Mutations in a minibinder against an LTXXQ motif family protein from Rikenellaceae

Target sequence: MNLLKLLNVSTLSVLMLLCTTVANAKSGIKEDKLKAKKVAFFTQKLNLNSEEAEVFWPVYNEYQEQKENLFEQRKAIHEQFARSLHKMPNKEVEESLDKLMAISKDEATLLETYVTKFKDILPDKKVAQLFVVEEDYKRFLLQQIRNTSNHR

Starting binder sequence: MSIEELFKDVEDYSIEELVVIIRELQRSYGLKFFKKIVYILLENPSISKELLKKLVKENVISISMLEALKEAAEEEGIDTSDIEEAIKELKEE

Predicted structure:
């Protein structure tokens, strides 16, 4: 029966997609758990209600993604310097310094853009509190590393 | 839910979980914290070799950066045995 064969092929394709999706999700489960803990930490510390959380998190995640992109660009230049600075032609060094300055300008512009967006969706006091919460989260993560290091 | 309840299970992070935390710190807060993180690990050398190796394998840092951190730690009088062993094992593949 050609219809059953077509259904079986479609079912196998869906199962293969689901297996691939499950395997990818399983390899990222630890990152997802940390992300969920971050969401809970920020939601509590900013005192976000349901409606605020629904509009805040997509904007914050977009900001973080762009911030991480700029971080990766900066990291690549620092690694190039660590590896090769002593043998780089002066022209390449100048171009890399120009890129570092451009990245720093883009980081400032990104922050300004997203503070404006956050002010559109949260009271200004909660936007200011976000800066405090970012520092608290950083200290909390550093403490987790220190505590684990001491127990081993 | 209190903060303590949220993070109740955090005292026994695996090496793989620590890599995730360190990557988050690096990506969210920049490279300047990485020297501080490595020095914290070297103060308690029982875990540092395997974690440092995993950080390099996961591309959180390069072996060149690890070598630079070793030199900095030596100048400060910090025991670098775990960094040295990690570098040696990474080069042996």
């Amino acid at each position: 029966m050609n219809l059953l064969k077509l259904l079986n092929v479609s079912t196998l394709s869906v199962l293969m997609l689901l297996c691939t999706t499950v395997a990818n999700a399983k390899s990222g489960i630890k990152e997802d758990k940390l992300k969920a803990k971050k969401v809970a930490f920020f939601t509590q510390k900013l005192n976000l209600n349901s409606e605020e959380a629904e509009v805040f998190w997509p904007v914050y995640n977009e900001y973080q993604e762009q911030k991480e992109n700029l971080f990766e660009q900066r990291k690549a230049i620092h690694e190039q310097f660590a590896r090769s600075l002593h043998k780089m032609p002066n022209k390449e060094v100048e171009e890399s310094l120009d890129k570092l300055m451009a990245i720093s300008k883009d980081e400032a512009t990104l922050l300004e853009t997203y503070v404006t967006k956050f002010k559109d969706i949260l009271p200004d006091k909660k936007v200011a509190q976000l800066f405090v919460v970012e520092e608290d989260y950083k200290r909390f993560l550093l403490q987790q590393i220190r505590n684990t290091s001491n127990h081993r | 839910m209190s903060i303590e309840e949220l993070f109740k299970d955090v005292e026994d992070y695996s090496i793989e979980e620590l890599v995730v935390i360190i990557r988050e710190l690096q990506r969210s807060y920049g490279l300047k914290f990485f020297k501080k993180i490595v020095y914290i690990l070297l103060e308690n050398p029982s875990i540092s070799k395997e974690l440092l190796k995993k950080l390099v394998k996961e591309n959180v840092i390069s072996i060149s950066m690890l070598e630079a951190l070793k030199e900095a730690a030596e100048e400060e009088g910090i025991d670098t045995s775990d960094i040295e062993e990690a570098i040696k094992e990474l080069k042996e593949e």

All structures and binding outcomes below were predicted by computer, not measured.

1. The binder mutations Leu25 to Phe and Tyr29 to Trp were predicted to impair binding relative to the starting design, which remained the incumbent. Phe25 kept leucine's contacts with target Lys138, Leu141 and Leu142. Trp29 reached target Tyr137 and Leu141 but, lacking tyrosine's hydroxyl, lost the hydrogen bonds to target Glu134, a possible cost.

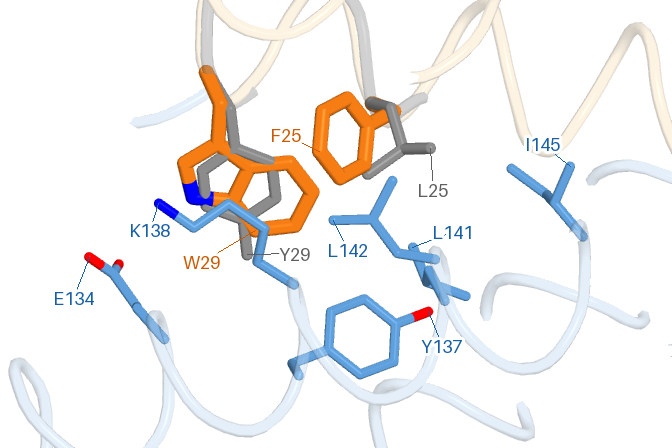
Tyr29 to Trp and Leu25 to Phe near target Glu134, Lys138 and Leu141, with old side chains gray, new ones orange and target residues blue. Dashes in these pictures mark polar contacts in a single prediction; the discussion ignores those that don't recur across predictions.

2. Ile3 to Leu with Leu31 to Ile left computed binding about level, and neither was kept. In the first helix, Leu3 stayed on target Phe41 while trading Gln44 and Lys45 for Tyr137 and Phe140. Ile31 retained target Phe71, Lys75 and His78. Both sites appeared to tolerate a similar hydrophobic side chain.

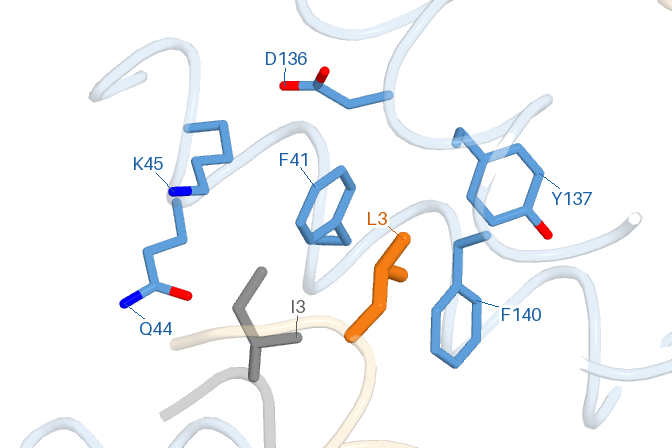
Ile3 to Leu, with target Phe41, Gln44, Tyr137 and Phe140.

3. Leu6 to Ser and Leu41 to Phe were computed to be roughly neutral and were not retained. The small serine lost contact with target Ala40, while Phe41 settled against target Ile145 and Ser149, which leucine had only grazed. Loss and gain may have offset each other.

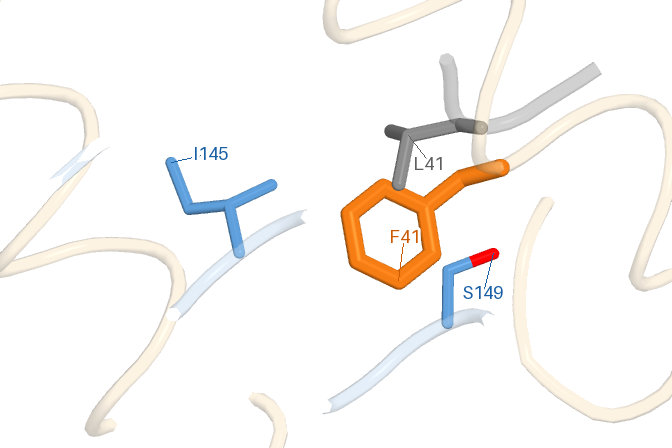
Binder Leu41 to Phe beside target Ile145 and Ser149.

4. With Phe33 to Tyr and Ile40 to Val, both in the third helix, computed binding went down, and the incumbent stood. Tyr33 still lay against target Lys138, and Val40 touched target Ile145 as well as Arg146. These contacts did not explain the decline, although binder Arg27 lost its packing on target Phe71.

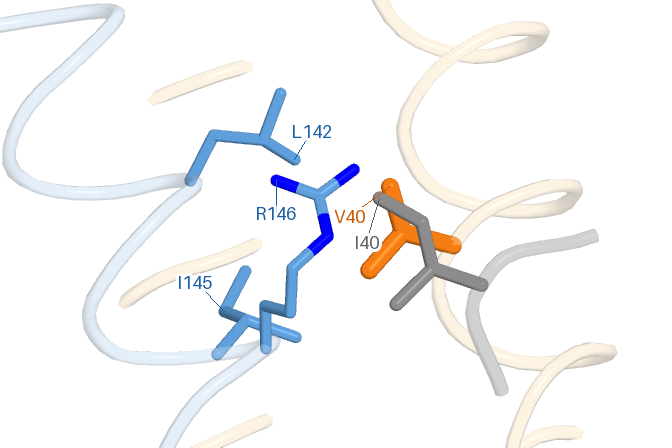
Ile40 to Val among target Leu142, Ile145 and Arg146.

5. Leu6 to Met and Leu18 to Arg made little difference to predicted binding and were dropped. Met6 added packing on target Phe41 and a backbone hydrogen bond to target Lys37. Arg18, in the second helix, kept target Thr148 but gave up leucine's hydrophobic contact with Ile145.

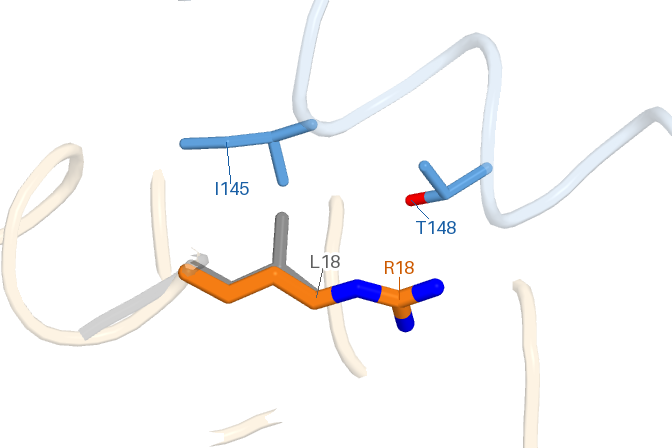
Leu18 to Arg near target Ile145 and Thr148.

6. Leu18 to Asn with Leu41 to Met was computed to be unfavorable and was discarded. Asn18 hydrogen-bonded to target Thr148 but lost Ile145, and Met41 found no stable partner. Arg18 had also lost Ile145 without a net penalty, so that loss alone was an incomplete explanation.

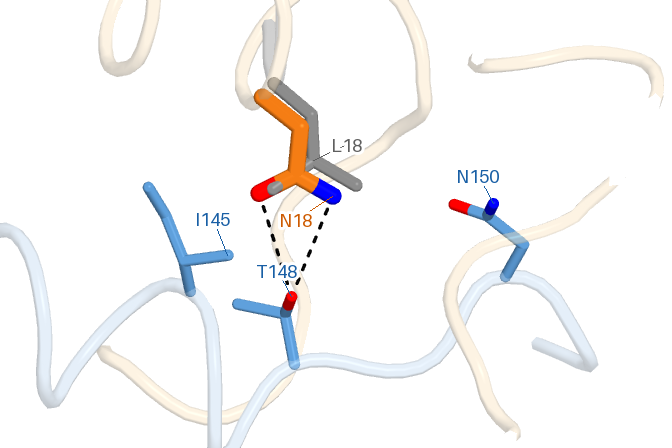
Leu18 to Asn, with target Ile145, Thr148 and Asn150.

7. Computed binding fell after Ile22 to Phe and Asn59 to Trp, leaving the incumbent in place. Ile22 had rested on target Ile145, and Asn59, in a loop, had made a backbone hydrogen bond to target Lys75. The mutant could not be placed reliably on the target, so crowding by either larger ring was only a conjecture.

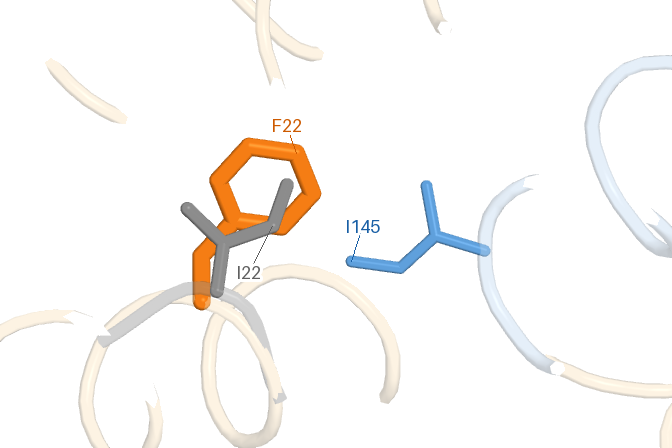
Ile22 to Phe beside target Ile145.

8. Leu18 to Met and Glu24 to Arg left predicted binding essentially unchanged and were not adopted. Met18 touched only target Thr148. Glu24 had packed against target Leu34 and paired with Lys38, while lying near the like-charged Glu68. Arg24 instead formed salt bridges with target Glu31 and Glu68, suggesting that this mixed-charge surface could accept either sign.

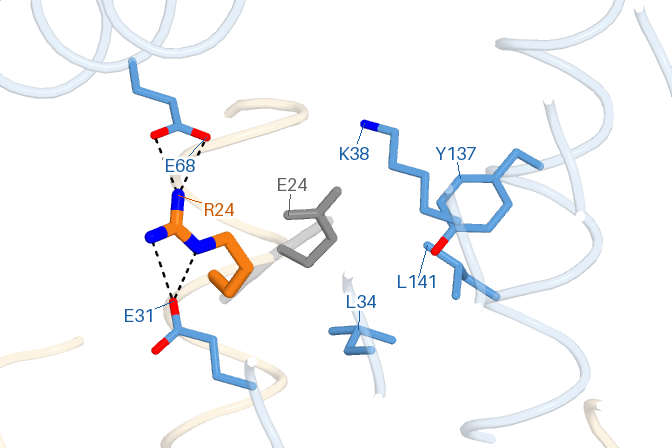
Glu24 to Arg among target Glu31, Leu34, Lys38 and Glu68.

9. Gln26 to Asp with Ile40 to Leu was predicted to impair binding severely and was rejected. Gln26 had lain against target Phe71, and Ile40 against target Arg146. A short, charged aspartate is a poor partner for an aromatic face, but the modelled complex was too uncertain to assign blame.

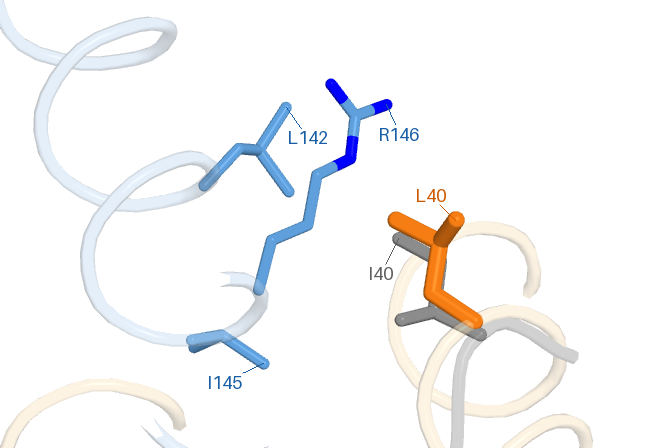
Ile40 to Leu near target Leu142, Ile145 and Arg146.

10. Ile40 to Val, this time with Ser62 to Arg, lowered computed binding, and the incumbent stayed. Val40 contacted target Leu142 and Arg146. Arg62 replaced serine's hydrogen bond to target Glu79 with a salt bridge, but brought positive charge near target Arg83. That repulsion may have hurt, as may the valine shared with round 4.

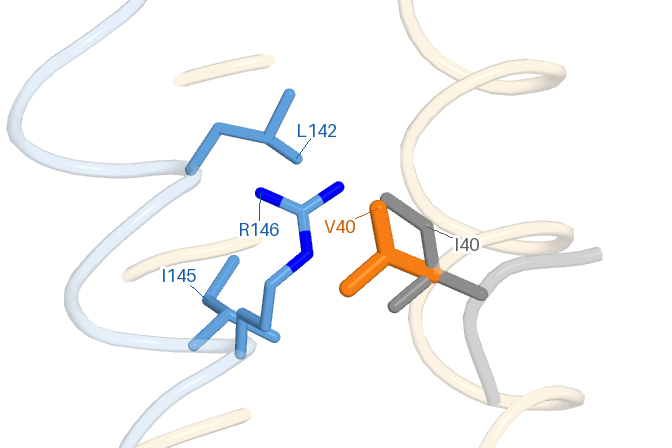
Ile40 to Val, with target Leu142, Ile145 and Arg146.

11. Glu11 to Arg and Ile15 to Val had no appreciable effect on computed binding and were set aside. Loop position 11 went from brushing target Thr148 to brushing His151, and neither residue at position 15 made a lasting contact. Both sites were probably too peripheral to matter.

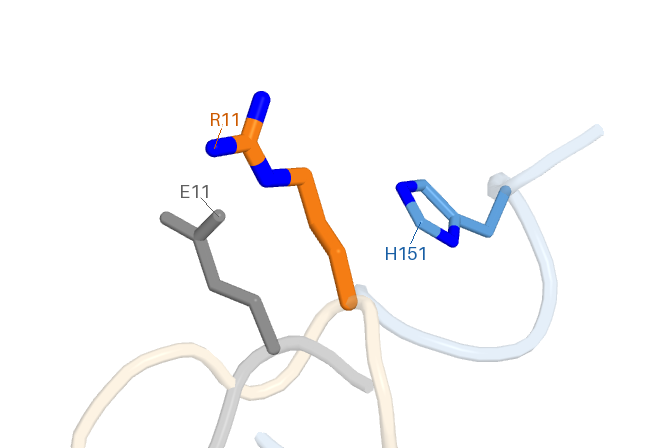
Glu11 to Arg near target His151.

12. Phe7 to Glu with Tyr29 to Asp was computed to be unfavorable, so the starting design was retained. Glu7 kept target Phe140 but lost Lys37 and Phe41. Asp29 gained a salt bridge to target Lys138 while losing the packing and hydrogen bonds at Glu134. The new charge pairing apparently could not compensate for removing the aromatic rings.

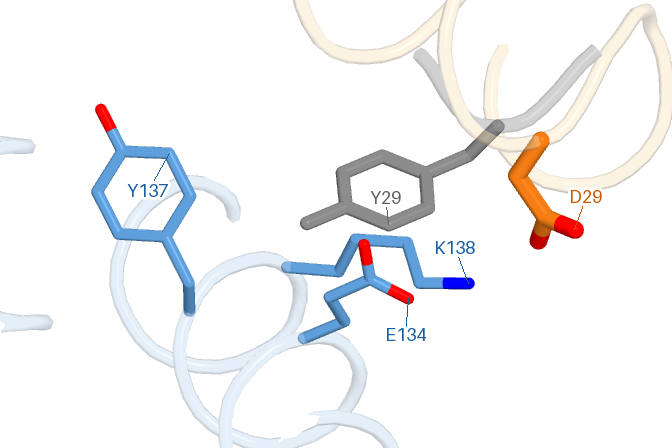
Tyr29 to Asp beside target Glu134, Tyr137 and Lys138.

13. With Phe7 to Trp and Glu17 to Asp, computed binding went up, and this design became the incumbent. The larger ring kept target Lys37 and Phe140 and exchanged Phe41 for Leu34 and Leu141. Asp17 formed a salt bridge with target Lys30, which glutamate had only packed against. Either the broader hydrophobic contact or the charge pairing could have helped.

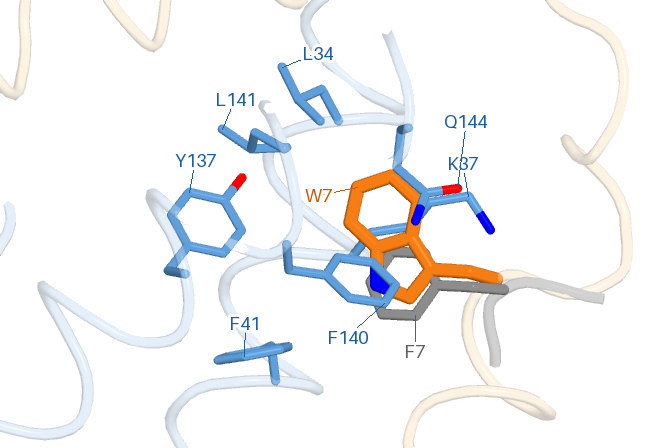
Phe7 to Trp among target Leu34, Lys37, Phe41, Phe140 and Leu141.

14. Gln26 to Tyr and Ile37 to Glu were predicted to impair binding relative to the new incumbent and were not kept. Tyr26 contacted target Lys75 in addition to Phe71. Glu37 still touched target Leu142, but now set a carboxylate against a hydrophobic side chain, a plausible source of the penalty.

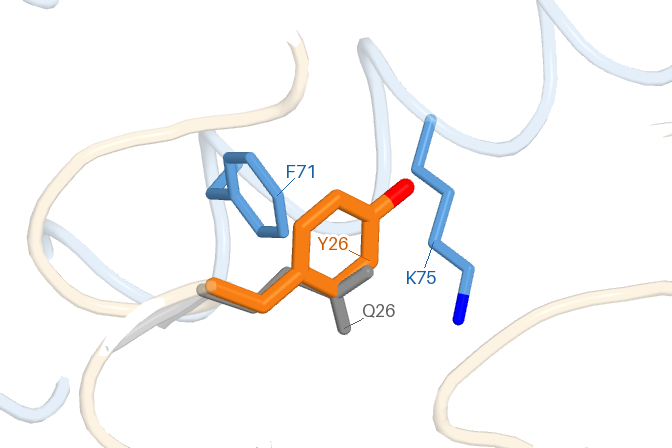
Gln26 to Tyr beside target Phe71 and Lys75.

15. Computed binding declined with Met1 to Gln and Arg23 to Tyr, and both were discarded. Gln1 lost the backbone hydrogen bond that methionine had made to target Gln44. Tyr23 exchanged a salt bridge with target Glu31 for a hydrogen bond to Glu68, perhaps a poorer match for these acidic neighbors.

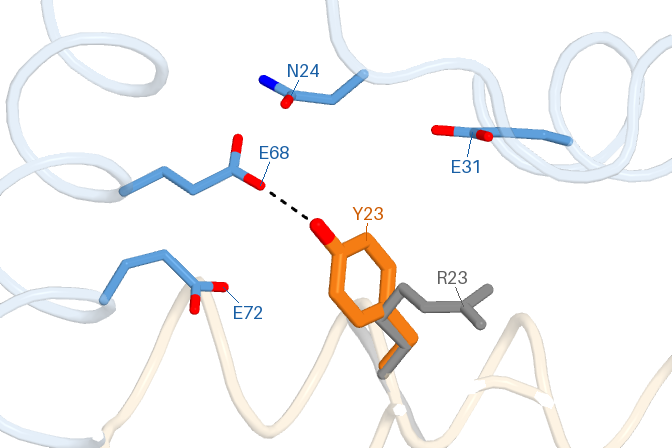
Arg23 to Tyr, with target Glu31, Glu68 and Glu72.

16. Gln26 to Tyr with Ile47 to Leu was predicted to improve binding greatly, and the design became the incumbent, carrying Trp7 and Asp17 forward. Tyr26 again lay against target Phe71 and Lys75. Leu47, in a loop, packed against target Ser149 and Arg152, whereas isoleucine had only grazed Arg152. Binder Phe33 and Ile40 also gained contact with target Leu142. The contrast with round 14 suggested that Glu37 had been harmful, but did not separate the contributions of Tyr26 and Leu47.

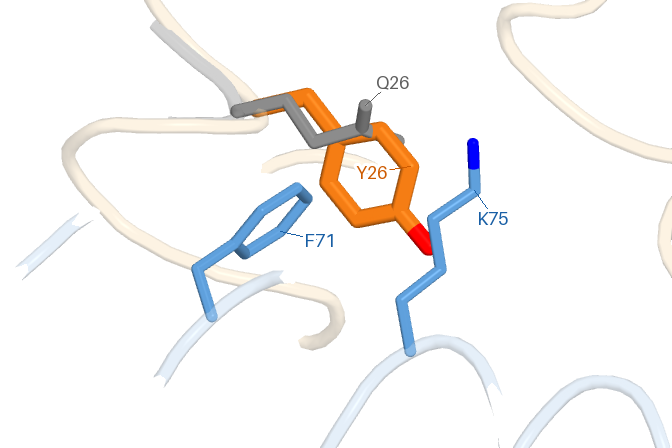
Gln26 to Tyr, with target Phe71 and Lys75.

17. Tyr26 to Arg and Arg27 to His sent computed binding sharply down, and the incumbent was unchanged. Arg26 paired with target Glu68 and kept Phe71 but lost Lys75. His27 made a hydrogen bond to Glu68 in place of arginine's salt bridge. Nearby, binder Ser28 and Tyr29 lost their hydrogen bonds to target Lys67 and Glu134, respectively, suggesting that the whole segment was less well seated.

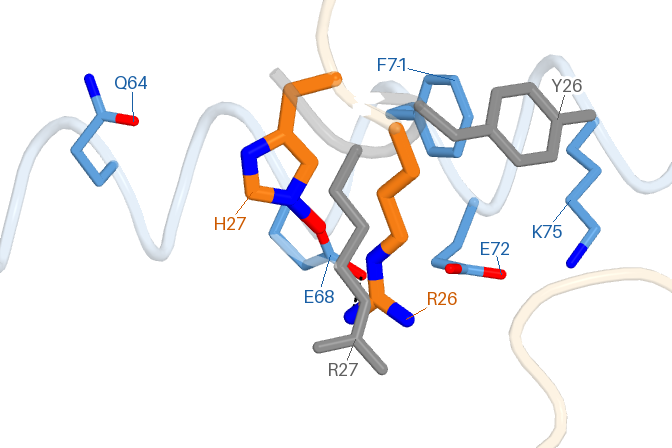
Tyr26 to Arg and Arg27 to His near target Glu68, Phe71 and Lys75.

18. Trp7 to Phe with Ser46 to Asp was computed to be about neutral and was not adopted. Phe7 matched tryptophan's contacts in the incumbent, with target Lys37, Phe140 and Leu141, so either ring appeared adequate. Asp46 lost serine's hydrogen bond to the backbone of target Arg152 at no evident net cost.

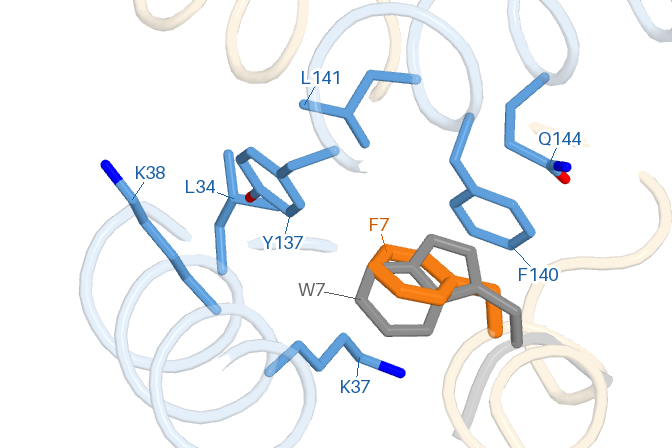
Trp7 to Phe among target Lys37, Phe140 and Leu141.

The best design came from round 16 and combined Phe7 to Trp, Glu17 to Asp, Gln26 to Tyr and Ile47 to Leu. Its predicted binding was far above that of the start, and its interface was modelled with confidence.

Final binder sequence: MSIEELWKDVEDYSIEDLVVIIRELYRSYGLKFFKKIVYILLENPSLSKELLKKLVKENVISISMLEALKEAAEEEGIDTSDIEEAIKELKEE

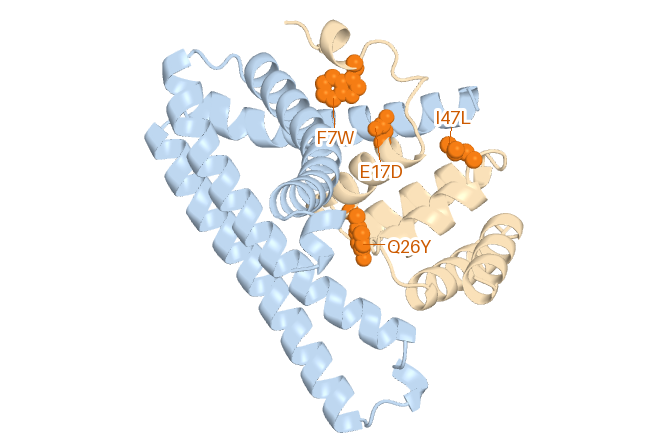
The final complex, with the target pale blue, the binder pale orange and side chains that differ from the start as orange spheres.

The predictions favored hydrophobic coverage of target Phe140, Leu141, Leu142 and Ile145, supplied by an aromatic ring at binder position 7 and by Ile21, Ile22, Leu25, Phe33 and Ile40. The best design also placed binder Tyr26 against target Phe71 and Lys75, and binder Leu47 against target Ser149 and Arg152. Its polar contacts included binder Asp17 with target Lys30, binder Arg27 with target Glu68, and binder Tyr29 and Ser62 with target Glu134 and Glu79, respectively. Binder positions 3, 6, 11, 15, 24 and 31 appeared more permissive.

The predictions disfavored designs with acidic residues at binder positions 7, 26 or 37, which faced hydrophobic target side chains, and those that replaced binder Tyr29, Ile40 or Arg23, or put arginine at 26 or 62. Because mutations were tested in pairs, these preferences remained inferences. Overall, the predictions favored preserving nonpolar packing over trading it for a new salt bridge.